Interviewer: The target is the ATPase component of an ABC-type multidrug transport system from Dictyoglomus thermophilum.

Target sequence: MGGERNLYTRLSAIENLEYFADLYGVPYKNRKEKIKELLEIVGLPSNRLKDKVETYSKGMKQKLQIARGLINDPEIIFLDEPTIGLDPIGAREIRNIIKRLKNMKKPLFLRVITCRK

Starting minibinder: ESYTQTIEVGGVRIPIHGFGKNPKVKAIIKRKKSDSEIKKTADGRPYILDAEAERKDDDTLVITVTYLDKNNDEAELVITLKRKKQ

The predicted pose of the binder on its target:
Amino acid sequence: MGGERNLYTRLSAIENLEYFADLYGVPYKNRKEKIKELLEIVGLPSNRLKDKVETYSKGMKQKLQIARGLINDPEIIFLDEPTIGLDPIGAREIRNIIKRLKNMKKPLFLRVITCRK
Amino acid sequence: ESYTQTIEVGGVRIPIHGFGKNPKVKAIIKRKKSDSEIKKTADGRPYILDAEAERKDDDTLVITVTYLDKNNDEAELVITLKRKKQ
């Protein structure tokens, strides 16, 4: 199953999502459009989508991991401490992505878990 | 670093982002309240009624999925994710 694999850091964001789409059996029809939409939703810059993930910041890797989690149209996604360890700008970007995901028309149980102090 | 992992239980795929700050520490422990299969919606998707998650400690996350089974009864799937030390 594909849930235990990390990102392939020597591949691009697009290549990673194509790989995980194959792994999860996502239909090939409209797959490229789906991948493009997900990458836009998570706010990865269009000029970085073909760069190797090894060049990504921590925040960019988190955005790609969220997109990976959504590639198979889940009803449920859990985000555990999604802003922890990010600078204030990166944290705001992730919070905006969460708001965008909550506004999608499909039913999606999106749960944000915060770390206890 | 944070990671996304996807667990699959009873035909439900559940992506979890962020749990497992150490990617080499993973454990999955699951329990069901019912043995009945999850009902499918008209679109063929799992009939999920609710989902909750609770972080018990830094190494333990409990996920509870409430679903409708094939007999139209509510049931729960409780999944405990526990990190193993490397």

The structures and binding effects here are model predictions, so experiments might show something different.

What does the first step, D50->W on the binder, do?

Designer: Predicted binding is weaker, so the edit is dropped. The aspartate, on binder strand 4, only grazes target F109, and tryptophan only grazes target R111. Binder I48 also loses its packing against F109. The large ring seems to disturb its neighbours without finding a surface of its own.

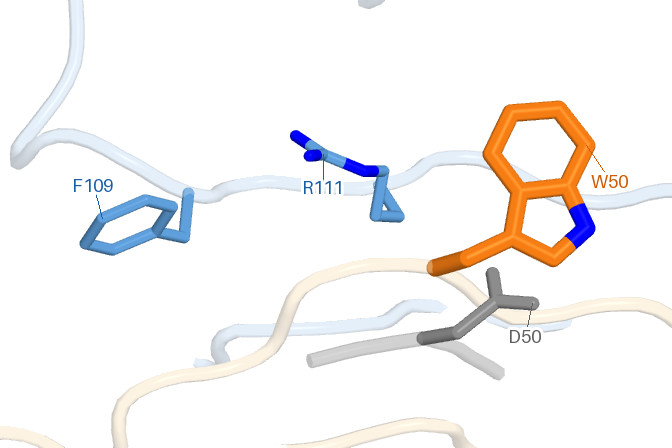
D50->W near target F109 and R111, with the old side chain gray, the new one orange and target residues blue. The close-ups each come from a single predicted structure, whose polar contacts are dashed; a bond that most other predictions lack is treated as absent in the text.

Interviewer: What about P15->A?

Designer: That gives stronger predicted binding and becomes the best design so far. On strand 2, both residues rest against target G69, P74 and I77 and form a backbone hydrogen bond with target F78. Alanine adds a backbone bond to target I76, and binder R13 gains backbone bonding to target E75 and packing on P74. Proline has no backbone NH to donate, so replacing it probably lets the binder and target strands pair further.

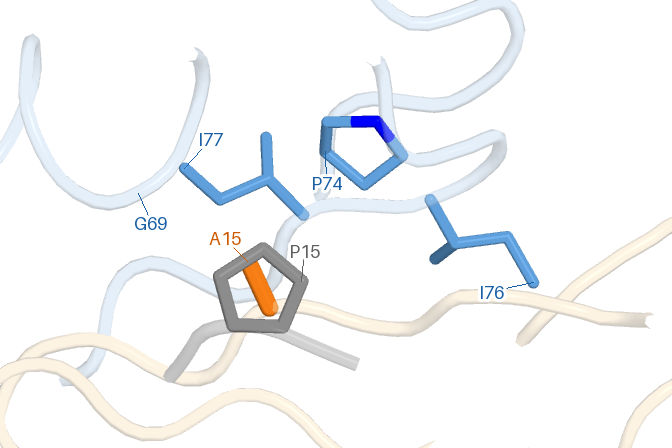
P15->A with target G69, P74, I76 and I77.

Interviewer: With A15 in place, how does K24->E/L61->H fare?

Designer: Predicted binding is about the same, and neither edit is kept. Position 24, on strand 3, has no lasting target contact either way. On strand 5, L61 lies against target I113, whereas histidine meets target F78, D80 and C115 and hydrogen-bonds to D80. Binder F19 gains packing, I14 loses some and I48 changes partners, so the gains and losses may cancel.

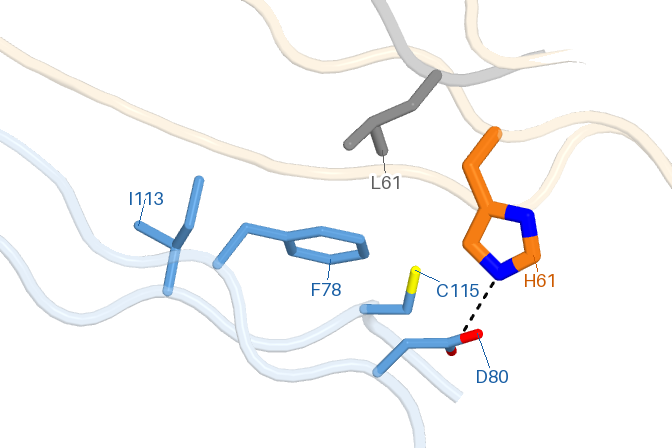
L61->H with target F78, D80, I113 and C115.

Interviewer: And the loop edits Y3->D/P46->F?

Designer: The pair weakens predicted binding and is discarded. Binder position 3 trades packing on target N6 for a salt bridge with target R68, while phenylalanine at 46 leans on target E75 as proline does. A new salt bridge is no guarantee of improvement, though I can't say which edit is responsible.

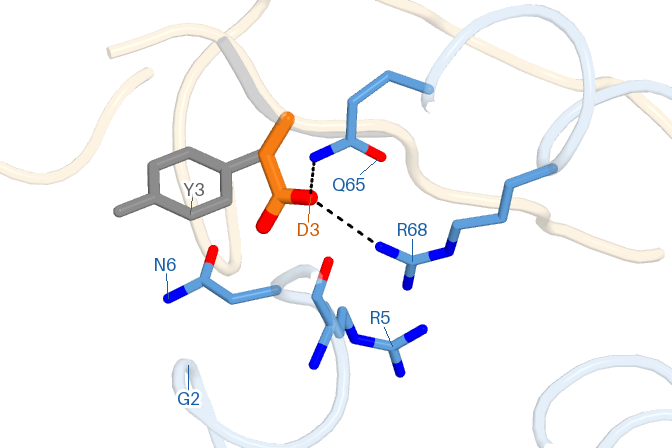
Y3->D with target residues including N6, Q65 and R68.

Interviewer: What happens with R13->Q/L49->D?

Designer: Predicted binding is far weaker, so both are dropped. On strand 2, glutamine preserves arginine's backbone pairing with target E75 and I76 and still hydrogen-bonds to target N72. On strand 4, leucine and aspartate alike only brush target F109. These contacts don't explain so large a loss. Aspartate generally suits strands poorly, so it might unsettle the binder's own sheet.

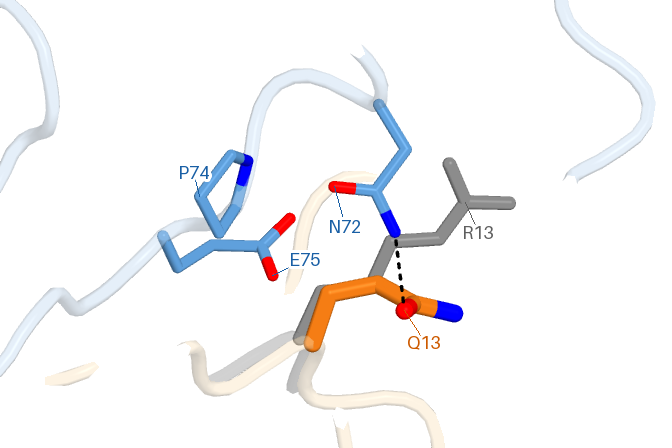
R13->Q with target N72, P74 and E75.

Interviewer: Back at position 15, what does A15->R do?

Designer: It makes predicted binding weaker, and alanine stays. Arginine retains the backbone pairing, adds packing on target Y24 and hydrogen-bonds to target N72. However, binder S2 and T4 lose hydrogen bonds to target Q65, and binder Y3 leaves target N6. I infer that the long side chain crowds the binder's N-terminal segment away from the target helix.

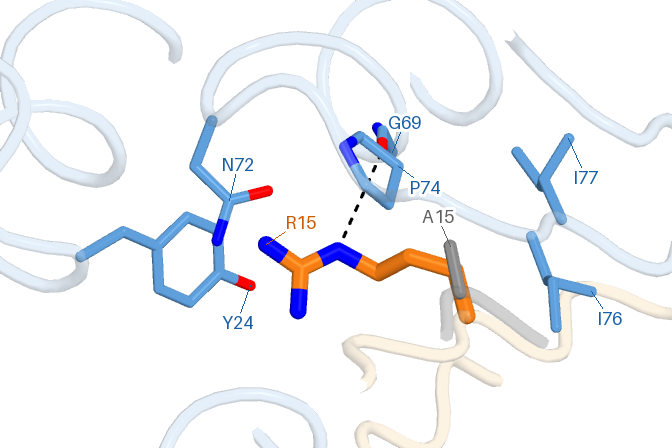
A15->R with target Y24, G69, N72, P74, I76 and I77.

Interviewer: How about V12->R, also on strand 2?

Designer: Binding is predicted to be much weaker, so valine remains. Valine has only glancing contact with target E75 and I76, and arginine merely skims E75, with no salt bridge. That small difference doesn't account for the result. Valine favors strands, and may support the binder's fold just where pairing with the target begins.

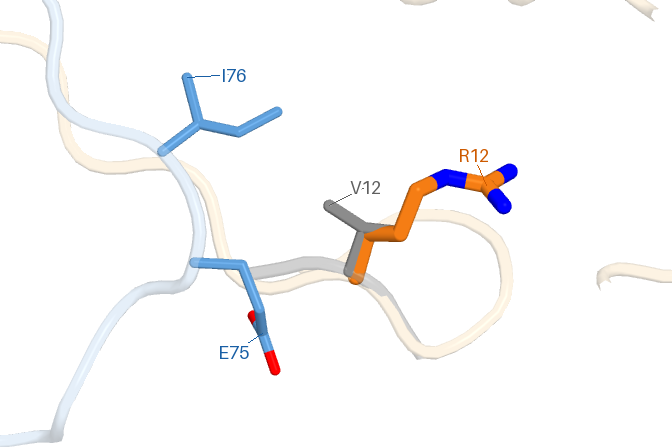
V12->R with target E75 and I76.

Interviewer: What does R13->Q do alone?

Designer: It leaves predicted binding essentially unchanged and isn't adopted. Glutamine again keeps the backbone bonds and the packing on target P74, and replaces arginine's hydrogen bond to the target N72 backbone with its own bond to that residue. This points to L49->D as the likely cause of the earlier large loss, either alone or through the combination.

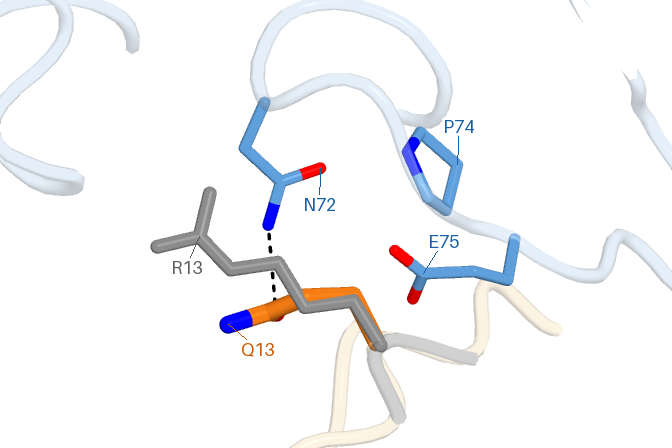
R13->Q beside target N72, P74 and E75.

Interviewer: And Y3->V?

Designer: There is no real change in predicted binding, so tyrosine stays. Valine sits against target N6 just as tyrosine does, which suggests that this loop contact doesn't need an aromatic ring.

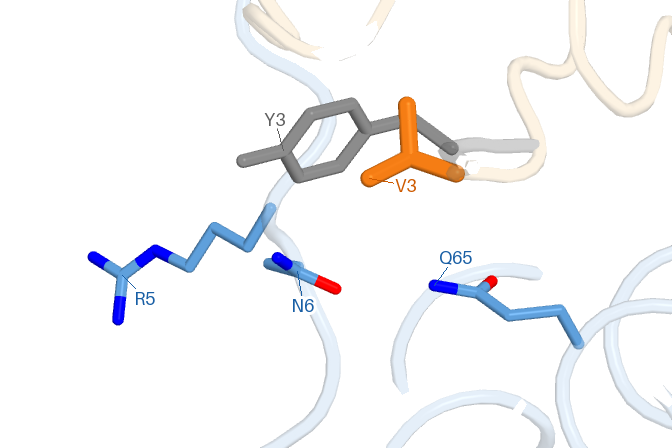
Y3->V with target R5, N6 and Q65.

Interviewer: What comes of D57->P/L61->Y?

Designer: Predicted binding is level with the best design so far, which stands. Neither residue at 57, on strand 4, holds a target contact. Tyrosine at 61 behaves like the earlier histidine, leaving target I113 for F78, D80 and C115 and hydrogen-bonding to D80. Binder F19 and L81 gain packing while I14, I48 and A51 lose some, so the interface seems to rearrange without net benefit.

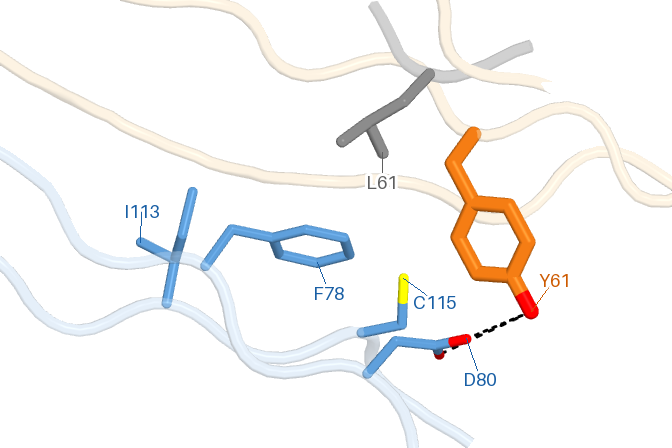
L61->Y with target F78, D80, I113 and C115.

Interviewer: The next step is H17->K. How does it compare?

Designer: Predicted binding comes out weaker, so histidine is retained. On strand 2, both residues pair through the backbone with target F78 and D80 and lie against target Q65 and L79. Lysine even adds a hydrogen bond to target Q62, although binder A51 loses touch with target F109. The contacts give no clear cause, but a compact ring may fit here better than a flexible, charged chain.

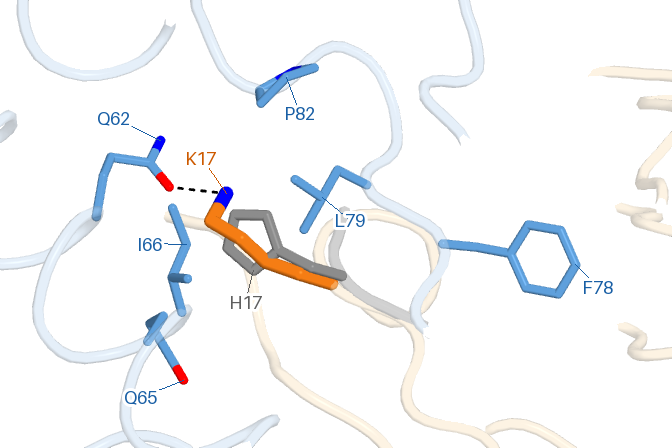
H17->K with target residues including Q62, Q65, F78 and L79.

Interviewer: What about T4->I/E52->R?

Designer: Together they leave predicted binding about where it is, and neither is carried forward. On strand 1, isoleucine exchanges threonine's hydrogen bonds to target Q65 for packing along target Q65, R68 and G69. On strand 4, arginine gives up E52's salt bridge with target R111 and scarcely reaches target F78. The edits could offset each other, or each could matter little.

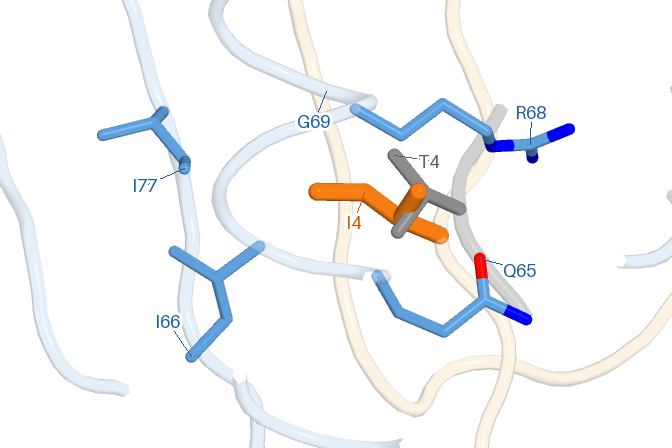
T4->I with target Q65, I66, R68, G69 and I77.

Interviewer: And I14->Y?

Designer: Predicted binding holds about steady, so isoleucine stays. From strand 2, isoleucine contacts target I76 and F78, while tyrosine keeps only I76. The larger ring appears to be tolerated without adding anything.

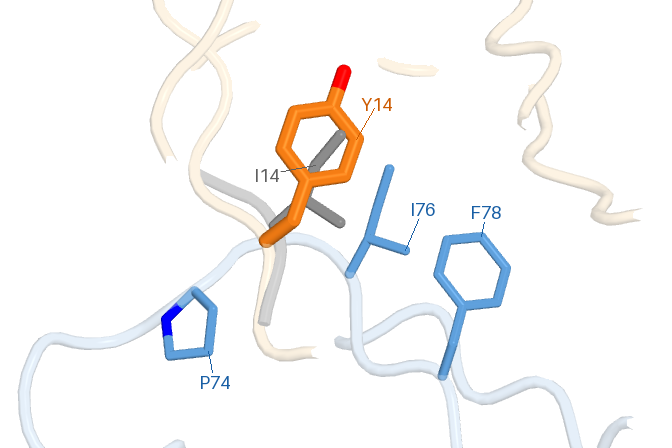
I14->Y with target P74, I76 and F78.

Interviewer: How does K24->P/L49->V turn out?

Designer: The pair makes little difference to predicted binding and isn't kept. Binder position 24 still makes no stable target contact, and valine at 49 brushes target F109 as leucine does. Set beside the aspartate result, this suggests that 49 prefers a hydrophobic residue suited to a strand, even though it hardly meets the target.

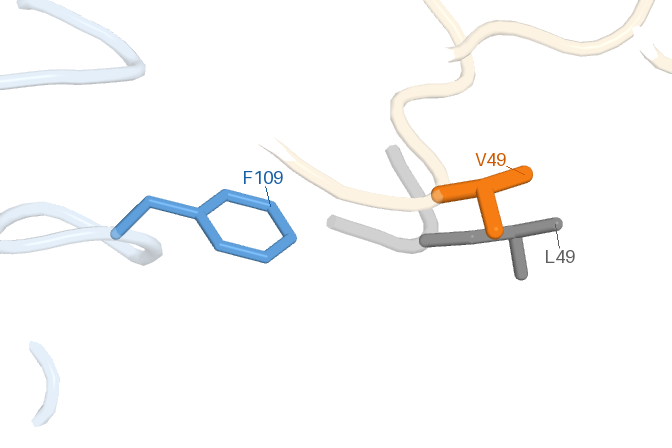
L49->V with target F109.

Interviewer: What does S2->A/I16->K do?

Designer: Predicted binding is much the same, so the best design so far is unchanged. In the N-terminal loop, alanine keeps serine's backbone hydrogen bond to target Q65 and adds packing there and on target Q62. On strand 2, lysine replaces a faint contact with target F78 by a salt bridge to target D80. Binder Y3, I48 and A51 lose packing, which may offset those gains.

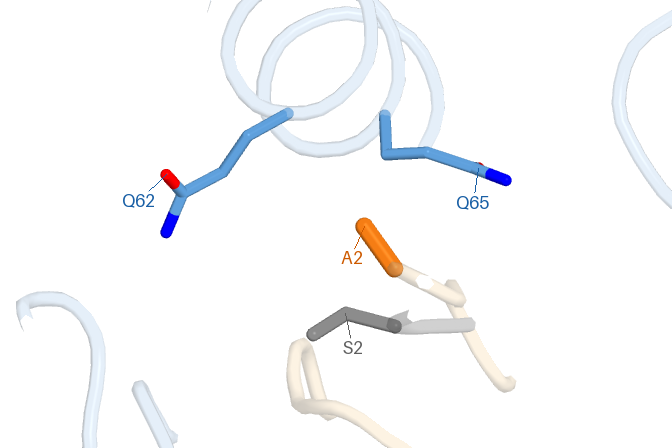
S2->A with target Q62 and Q65.

Interviewer: And I38->K/A53->E?

Designer: Predicted binding is stronger, and both edits join A15 in the best design so far. Loop position 38 has no persistent target contact before or after. On strand 4, A53 touches target F78 and I113, whereas glutamate keeps I113 and forms a salt bridge with target R111. Binder D50 and E52 lose their bridges to R111, and binder A51 shifts from target I76 to F78 and R111.

Position 53 may be a better place from which to meet that positive charge. Neither edit is tested alone, though, so a contribution from K38 remains possible.

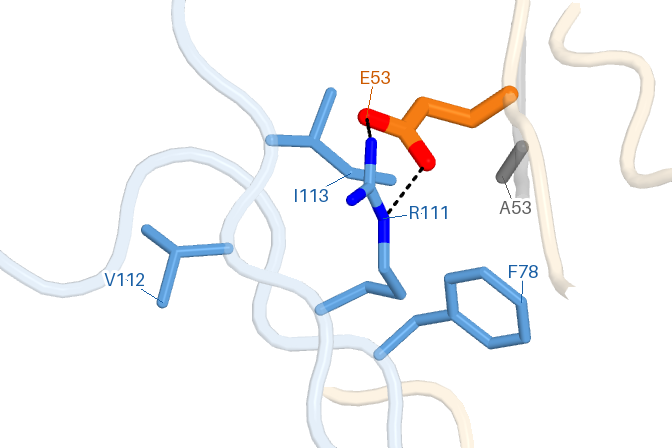
A53->E with target F78, R111, V112 and I113.

Interviewer: On that design, what is the effect of H17->G?

Designer: It weakens predicted binding, so histidine stays. Glycine preserves the backbone bonds to target F78 and D80, but has no side chain to replace histidine's packing, now on target I66 and L79. Binder A51 also slips back to target I76. The lost packing and glycine's flexibility probably both count against it.

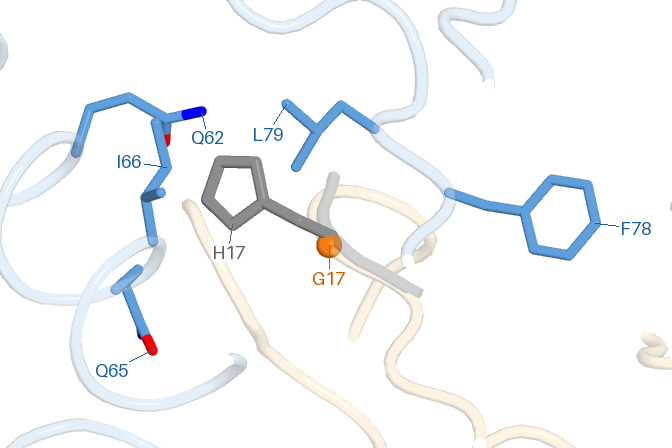
H17->G with target Q62, Q65, I66, F78 and L79.

Interviewer: What about H17->I/G18->D?

Designer: Binding is predicted to be weaker, and the pair is dropped. Isoleucine keeps the backbone pairing and the packing on target I66 and L79, and also reaches target Q65 and I77. In the adjoining loop, G18 grazes target D80, while aspartate lightly touches target Q62, D80 and E81. Binder A51 again returns to target I76. Repulsion between the acids or loss of the histidine ring could be responsible, and this step can't separate them.

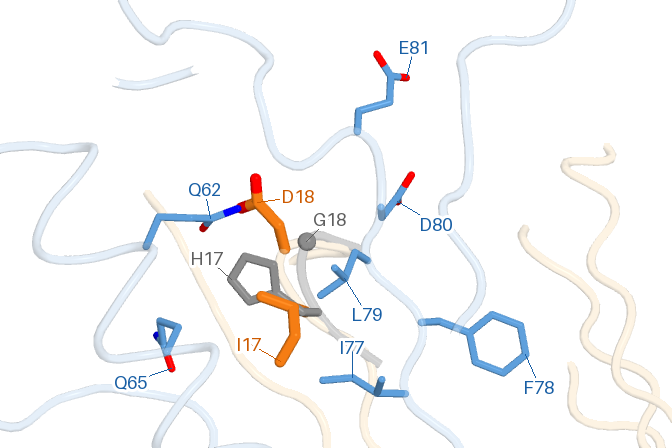
H17->I/G18->D with target Q62, Q65, I77, F78, L79, D80 and E81.

Interviewer: Which design is best overall?

Designer: The one carrying P15->A/I38->K/A53->E. Its predicted binding is far stronger than the starting design's, and its interface is modelled with confidence.

Final sequence: ESYTQTIEVGGVRIAIHGFGKNPKVKAIIKRKKSDSEKKKTADGRPYILDAEEERKDDDTLVITVTYLDKNNDEAELVITLKRKKQ

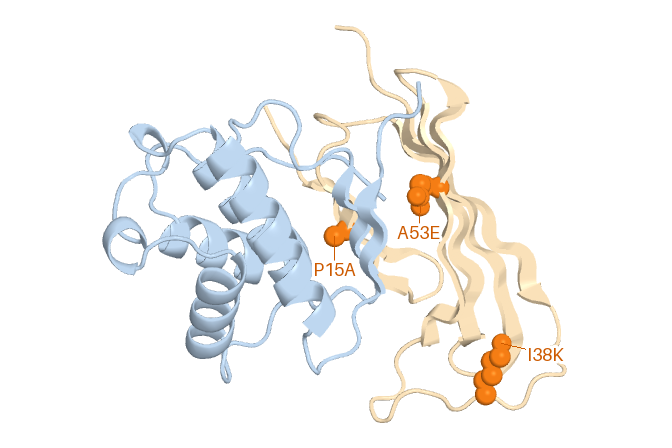
The final complex, with the target pale blue, the binder pale orange and side chains that differ from the start as orange spheres.

Interviewer: So what does this target want from a binder?

Designer: The predictions favor a strand, binder residues 13 to 17, that pairs backbone to backbone with target E75, I76, F78 and D80. Position 15 does best with a small residue that offers a backbone NH, as alanine outperforms both proline and arginine. Histidine is the best residue tried at 17, where it lies against target I66 and L79. There is more freedom at 13, which accepts glutamine, and at 14, which accepts tyrosine.

Beside that strand, the favored design covers target F78 with nonpolar side chains from binder I14, I16, A51, I63 and V65. Complementary charges surround them, with binder R45 meeting target E75, binder E53 meeting target R111, and binder R55 meeting target D80 and E81. Binder S2 and T4 add hydrogen bonds to the target helix at Q65.

The predictions argue against charged replacements for the hydrophobic residues at binder positions 12 and 49, and against tryptophan at 50. They also discourage adding a contact at the expense of existing ones, since extra hydrogen bonds and salt bridges often bring no predicted gain when packing is lost elsewhere.